The target was a bacterial protein annotated as a nucleotidyltransferase, and the sequence used may represent a single domain of it. The binding site lay on a largely helical surface, where one stretch near the amino terminus and another near the carboxyl terminus presented a mixture of charged, aromatic and aliphatic side chains.

Target sequence: MSTEVRWHYRFRNFSRAYTLLREALEREVAELNELEREGVIQRFEYTFELAWLTLKDRLEYDGVVLATVTPRNVIREAFAAKLITDGAAWTDMLTDRNLMSHTYDFARFETVIENIRNRYLALLDDLYQRFGLEALE

The binder was an antibody Fv, made of a heavy-chain and a light-chain variable domain. Residues are numbered sequentially along each chain, not by an antibody numbering scheme.

Starting binder sequence: VH: QVQLQESGPGLVKPSETLSLTCSISGVSISNYYWSWIRQSPGKGLEWIGYIYFSGDAKYNPSLKSRLTISVDTSKNQFSLKITSVTAADTAVYYCASSPVELPFLILYWGQGTPVTVSS VL: EIVLTQSPATLSVSPGGRASLSCRASQSTSFSVSWYQQKPGQAPRLVIYGASNLMTDISPRFSGSRSGTDFNLTISRMQSGDFAVYFCQQARVRSRTFGQGTKLEIK

Predicted starting complex, target first:
Amino acid sequence: MSTEVRWHYRFRNFSRAYTLLREALEREVAELNELEREGVIQRFEYTFELAWLTLKDRLEYDGVVLATVTPRNVIREAFAAKLITDGAAWTDMLTDRNLMSHTYDFARFETVIENIRNRYLALLDDLYQRFGLEALE
Amino acid sequence: QVQLQESGPGLVKPSETLSLTCSISGVSISNYYWSWIRQSPGKGLEWIGYIYFSGDAKYNPSLKSRLTISVDTSKNQFSLKITSVTAADTAVYYCASSPVELPFLILYWGQGTPVTVSS
Amino acid sequence: EIVLTQSPATLSVSPGGRASLSCRASQSTSFSVSWYQQKPGQAPRLVIYGASNLMTDISPRFSGSRSGTDFNLTISRMQSGDFAVYFCQQARVRSRTFGQGTKLEIK
């Protein structure tokens, strides 16, 4: 086994990104200027990227053969493997991340940040805590 | 397995400094955040602060002006000082830890050491 | 800052009964909570994280739930070892907050 437990390494990077995203979300959206709002969204995009790559590495570690390596397929396979519980919410999160990559609509930033805070953070938090406890083993 | 043990005087006079040490064994000190938490009679748990092995500390704002938390990596220890103590500082003091990957969960606790502030 | 308000302060339950404990966070944007159990003369221990996830070795008679800023801990078929003080806790990067506790005692 070359670098041992690759999903542990990926998960550590995810955990650092998640912590920074969570800190940024401690402030109310109304307290954030436009640069700060864009920063929150960038932290979310980075954290999500590391989340689905962590799921990919974990699926491969568990012996799952991935027909395609895309965020959508990895989320589907992770749900089927019971690594995540709310597949529909994860799919919506992917959709919102993809839309953010293609728009600079500032009115949408507030809505996206509220979706992150109220819906998507809980998904990332569940992954963070469960996989974090498993990695201590 | 992470093991934590508090030590220090059980009795401290008002206006003096409370000083406690927590000895750590079974783990690398750099892999955890190290917390002090206290529990006064009839009250809930009160988080005092935490420190990382680098010396970076965070404190409960209500106590911050009187607190120092420090770490000695060569001895695998971290410590608490509270200055100008009063009867309100009488409590059982716990050291505790969170893995750096799970800083928001307090997974390991010492047995606790009672400290009384009295003349 | 975040305040966690637990209710009731004391709950009397007969062995074999069901207990329901409440924790309310003061802000609508607050993060999830963890629950800690403290038996007499012992340090607290983590029993539930992320509002509803059981720690290893915690009986499935324990369950947790969240509705907005309201969090509940339920214990069914109460056993002697379940009579303890229960604290909810929430963390931010630079601070940790505990509720004041609920004492669960034999009726």

All structures and binding outcomes described here are predictions, with no affinity measurements behind them. Each variant carried one substitution and was compared with the parent sequence, meaning the best design up to that point.

## Heavy-chain P99A

Heavy-chain P99, in CDR-H3, packed against target L136 near the end of the carboxyl-terminal helix. When it was replaced with alanine, predicted affinity increased, and P99A was carried forward.

A99 still touched L136, and new contacts appeared elsewhere. Heavy-chain P103 packed against target Y128, heavy-chain F104 reached target T19, and light-chain S30 formed a hydrogen bond to the backbone of target R117. Proline restricts the backbone, so removing it may have let the loop settle more favorably while a methyl group preserved the local contact.

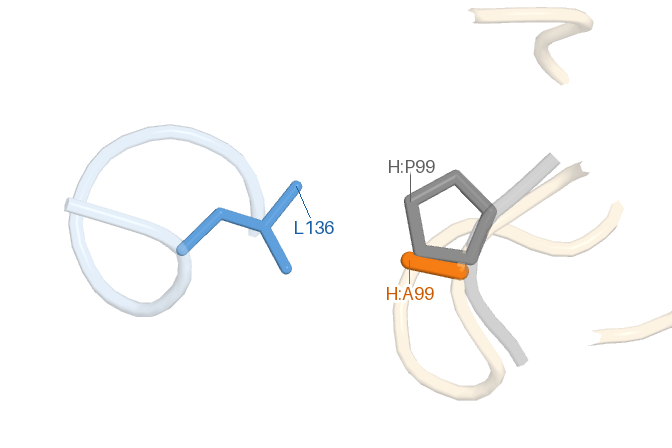
Heavy-chain P99A is shown beside target L136, with the old side chain in gray, the new one in orange and target residues in blue. Dashes in these pictures mark polar contacts in a single prediction; the text goes by what most predictions agree on, which may be fewer bonds.

## Light-chain F31Y

In CDR-L1, light-chain F31 lay against target R22, L25, E26 and L121, bridging the two helical stretches. The F31Y substitution added a hydroxyl group to its ring. The predicted effect was strongly negative, and the parent sequence was retained.

The variant could not be placed on the target with confidence. The two leucines and the aliphatic portions of R22 and E26 offered a nonpolar seat for phenylalanine, which plausibly had no suitable room or partner for a polar group.

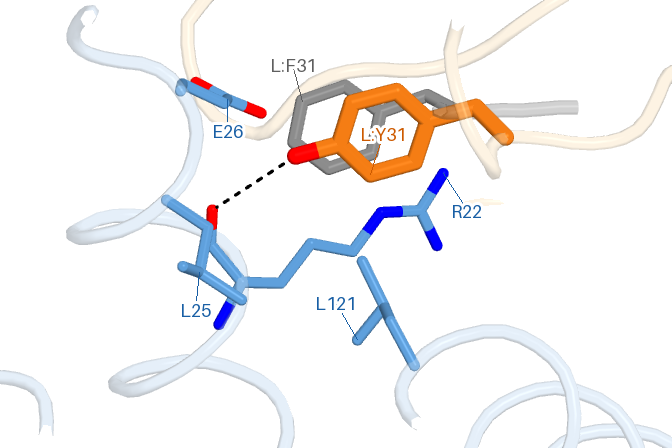
Light-chain F31Y is shown with target R22, L25, E26 and L121.

## Light-chain Y49H

Light-chain Y49, a framework residue just before CDR-L2, packed against target Q129 and L133. With histidine in its place, the variant scored far below the parent sequence and was discarded.

No reliable binding geometry emerged. Histidine is smaller and more polar than tyrosine, and it may have covered L133 less effectively.

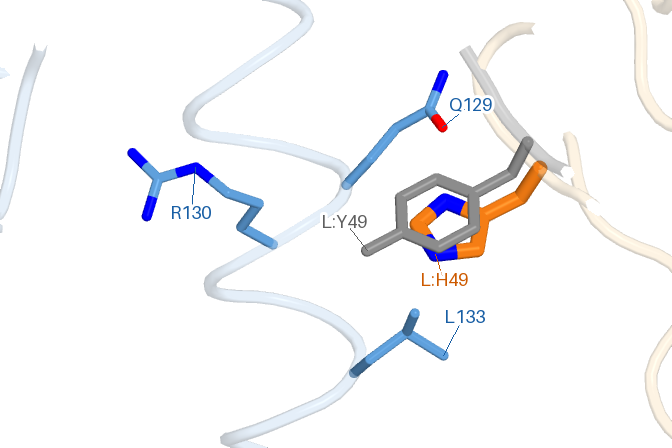
Light-chain Y49H is shown near target Q129, R130 and L133.

## Heavy-chain L102Y

Heavy-chain L102 of CDR-H3 rested on target Y128, G132 and L133, and was exchanged for tyrosine. This variant was predicted to bind much worse, so leucine stayed.

The modelled complex was too uncertain to interpret. Glycine leaves a shallow hollow on a helix surface, and the one at G132 may have suited leucine while failing to accommodate a longer, rigid aromatic side chain.

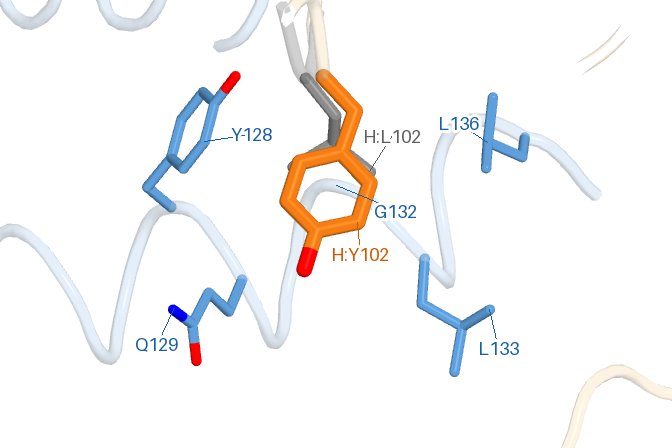
Heavy-chain L102Y is shown against target Y128, Q129, G132, L133 and L136.

## Heavy-chain E101N

In the parent sequence, heavy-chain E101 of CDR-H3 formed a salt bridge with target R12 and a hydrogen bond from its backbone to target Y128. E101N replaced it with a shorter, neutral amide. The substitution was expected to enhance affinity, and it joined P99A in the parent sequence.

N101 packed against target F11 and kept neither of the former interactions. The hydrogen bond between light-chain S30 and target R117 also disappeared. These contacts did not explain the gain, although an exposed salt bridge can contribute little once the cost of removing water from its charges is paid.

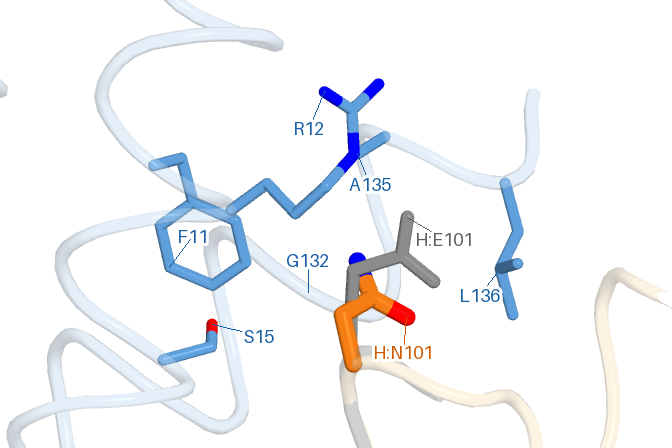
Heavy-chain E101N is shown among target F11, R12, S15, G132, A135 and L136.

## Light-chain F31D

Light-chain F31, still seated against target R22, L25, E26 and L121, was next changed to aspartate. Predicted affinity decreased sharply, and phenylalanine was kept.

This variant had no dependable modelled placement. Although aspartate might in principle pair with R22, it removed the ring and brought a negative charge close to E26. Together with F31Y, the result suggested that this patch favored a nonpolar side chain.

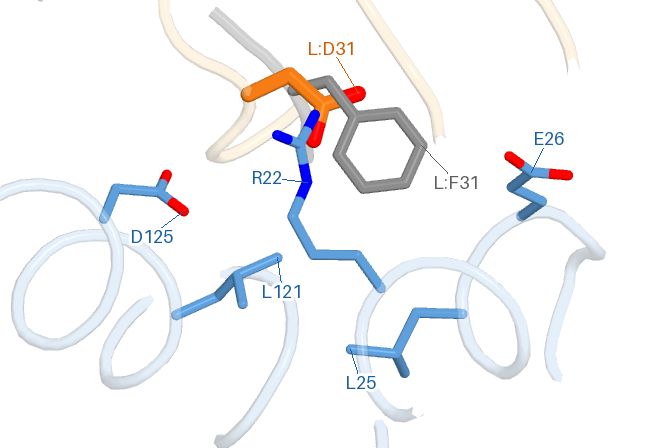
Light-chain F31D is shown with target R22, L25, E26, L121 and D125.

## Light-chain R92F

Light-chain R92, in CDR-L3, packed against target E26 and formed a hydrogen bond to its backbone. Substituting phenylalanine had a large negative predicted effect, leaving the parent sequence unchanged.

The prediction did not settle on a credible complex. A phenyl ring can neither donate that hydrogen bond nor complement the nearby acidic side chains, and either loss could have mattered.

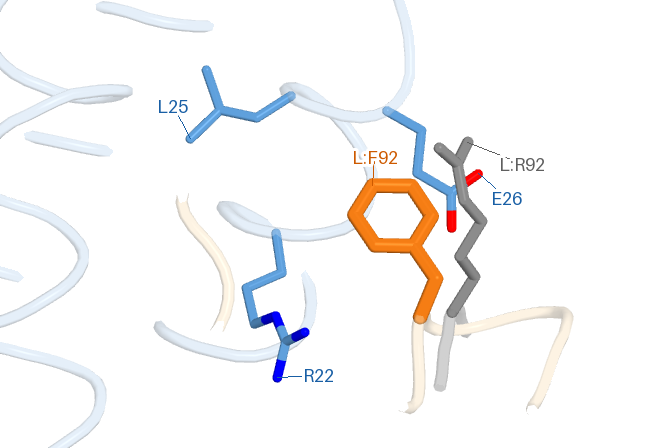
Light-chain R92F is shown beside target R22, L25 and E26.

## Light-chain A91L

The backbone of light-chain A91, also in CDR-L3, was hydrogen-bonded to target R22. A91L enlarged the side chain from a methyl to a branched group. The variant scored well below the parent sequence and was not kept.

L91 only grazed target R22 and Q129, and the hydrogen bond was gone. A new salt bridge between heavy-chain K58 and target E23 did not compensate. The added bulk probably shifted the loop or the whole Fv, pulling the backbone away from R22.

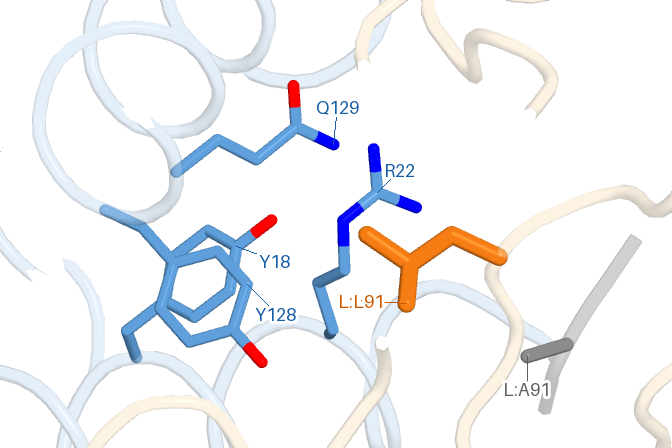
Light-chain A91L is shown with target Y18, R22, Y128 and Q129.

## Light-chain R94I

Light-chain R94 of CDR-L3 formed a salt bridge with target E23. Its replacement by isoleucine was expected to reduce affinity greatly, and arginine was retained.

I94 made only marginal contact with target E26. The likely cost was the lost charge pair, since a short hydrocarbon side chain offered little to this acidic part of the helix.

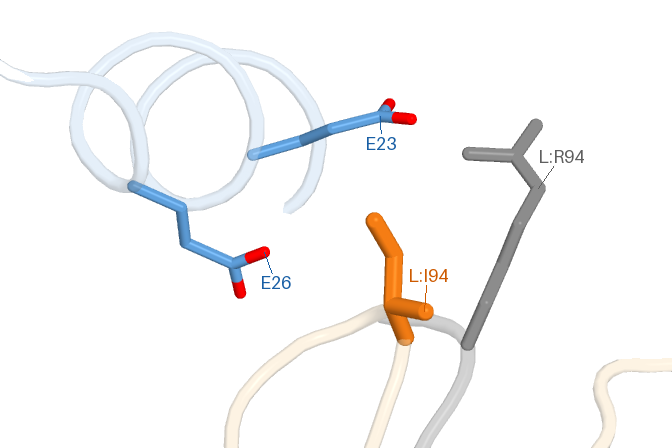
Light-chain R94I is shown near target E23 and E26.

## Light-chain V93D

The neighboring light-chain V93 packed against target E23, while its backbone was hydrogen-bonded to target E26. With aspartate here, the design was predicted to bind far worse, and the substitution was rejected.

Its position on the target could not be established with confidence. Placing a carboxylate beside two glutamates probably introduced electrostatic repulsion.

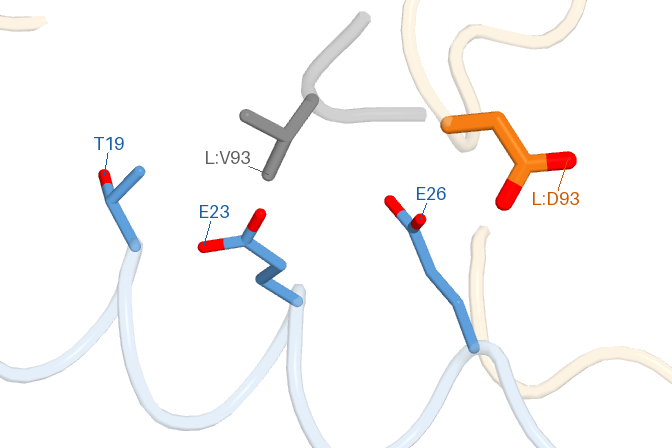
Light-chain V93D is shown with target T19, E23 and E26, with the variant laid onto the pose of the parent sequence.

## Heavy-chain L107G

Heavy-chain L107, toward the end of CDR-H3, only brushed target L133 and L136 in the parent sequence. When glycine replaced it, predicted affinity decreased markedly, so L107 remained.

No trustworthy arrangement of the complex was obtained. The faint contacts alone did not account for so large an effect. Leucine may have supported the conformation of CDR-H3, which glycine would have left more flexible.

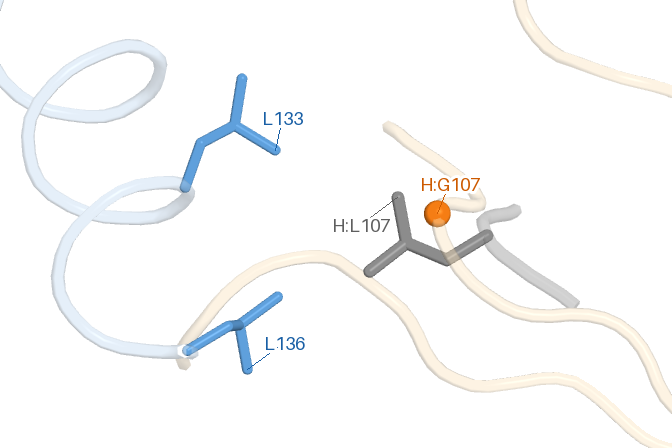
Heavy-chain L107G is shown beside target L133 and L136.

## Heavy-chain P103L

Heavy-chain P103, in the middle of CDR-H3, packed against target Y128 and was changed to leucine. The predicted effect was strongly positive, and P103L entered the parent sequence alongside P99A and E101N.

The backbone of L103 now formed a hydrogen bond to Y128. Heavy-chain L102 likewise traded its packing on Y128 for a backbone hydrogen bond. Heavy-chain N101 gained contact with target S15, and light-chain S30 recovered its hydrogen bond to the backbone of target R117. Replacing proline frees an amide hydrogen and relaxes the chain, so the benefit may have come more from backbone geometry than from the leucine side chain.

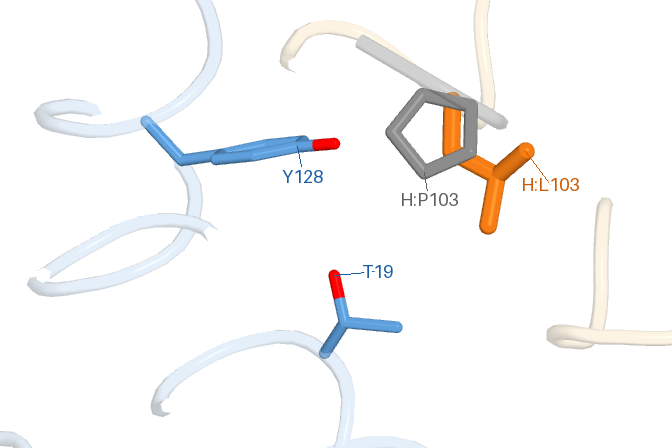
Heavy-chain P103L is shown with target T19 and Y128.

## Light-chain R94L

Light-chain R94, still paired with target E23, was this time replaced with leucine. The variant scored below the updated parent sequence and was set aside.

The salt bridge was lost, while the backbone of L94 formed a hydrogen bond to target E26. That bond may have softened the penalty relative to R94I, although the two variants had different parent sequences. Both results pointed to a preference for positive charge opposite E23.

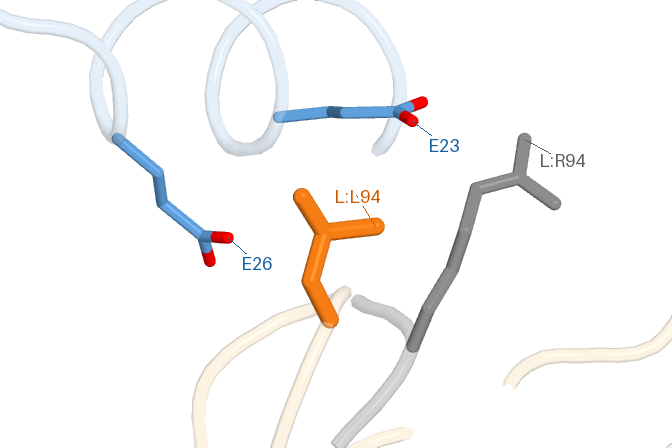
Light-chain R94L is shown near target E23 and E26.

## Light-chain V93A

Light-chain V93 now touched target T19 as well as E23 and retained its backbone hydrogen bond to target E26. Trimming it to alanine left predicted affinity essentially unchanged, and the parent sequence kept valine.

A93 lost the T19 contact but preserved both the packing on E23 and the hydrogen bond. Valine's extra methyl groups therefore seemed dispensable, which suggested that the penalty for V93D arose from charge rather than from lost packing.

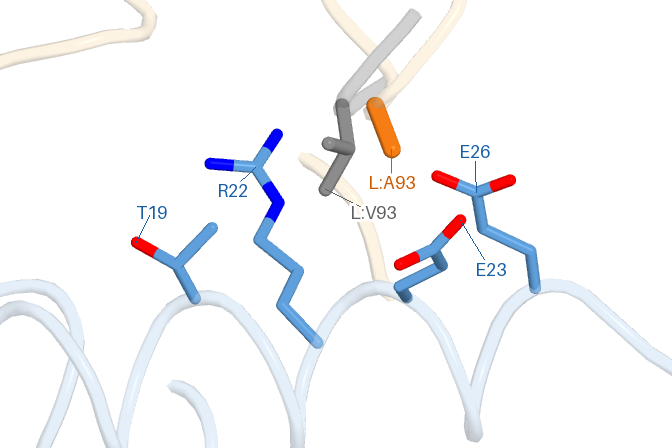
Light-chain V93A is shown with target T19, R22, E23 and E26.

## The resulting design

The best design combined heavy-chain P99A, E101N and P103L with the original light chain. It was predicted to bind far better than the starting Fv, and its interface was modelled with confidence.

Final binder sequence: VH: QVQLQESGPGLVKPSETLSLTCSISGVSISNYYWSWIRQSPGKGLEWIGYIYFSGDAKYNPSLKSRLTISVDTSKNQFSLKITSVTAADTAVYYCASSAVNLLFLILYWGQGTPVTVSS VL: EIVLTQSPATLSVSPGGRASLSCRASQSTSFSVSWYQQKPGQAPRLVIYGASNLMTDISPRFSGSRSGTDFNLTISRMQSGDFAVYFCQQARVRSRTFGQGTKLEIK

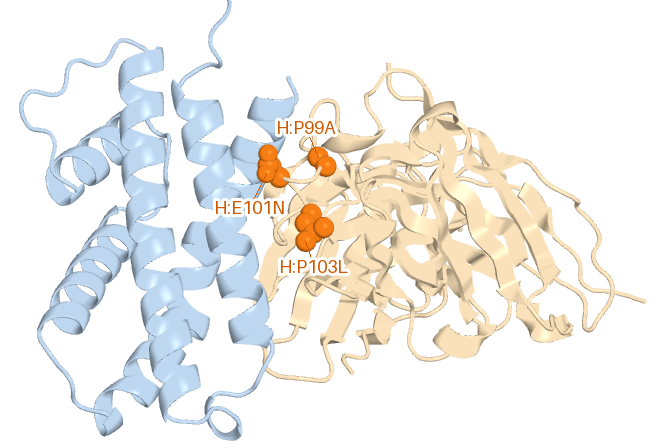
The whole final complex is shown with the target in pale blue, the binder in pale orange and the side chains that differ from the start as orange spheres.

Against this target, the predictions favored a CDR-H3 with alanine at heavy-chain 99, neutral asparagine at 101 and leucine at 103, in a loop whose backbone could hydrogen-bond to target Y128. They also favored leucine at heavy-chain 102 and 107 and tyrosine at light-chain 49, all around target L133. Heavy-chain F104 lay against target Y18, R22 and Y128, but was never varied.

On the neighboring surface, the predictions favored phenylalanine at light-chain 31 against target R22 and L121, and small alanine at 91. Facing target E23 and E26, they favored arginines at light-chain 92 and 94, with a small nonpolar residue at 93. They disfavored polar groups at light-chain 31, histidine at 49, added bulk at 91, a negative charge at 93 and hydrophobic replacements for either arginine, as well as tyrosine at heavy-chain 102 and glycine at 107.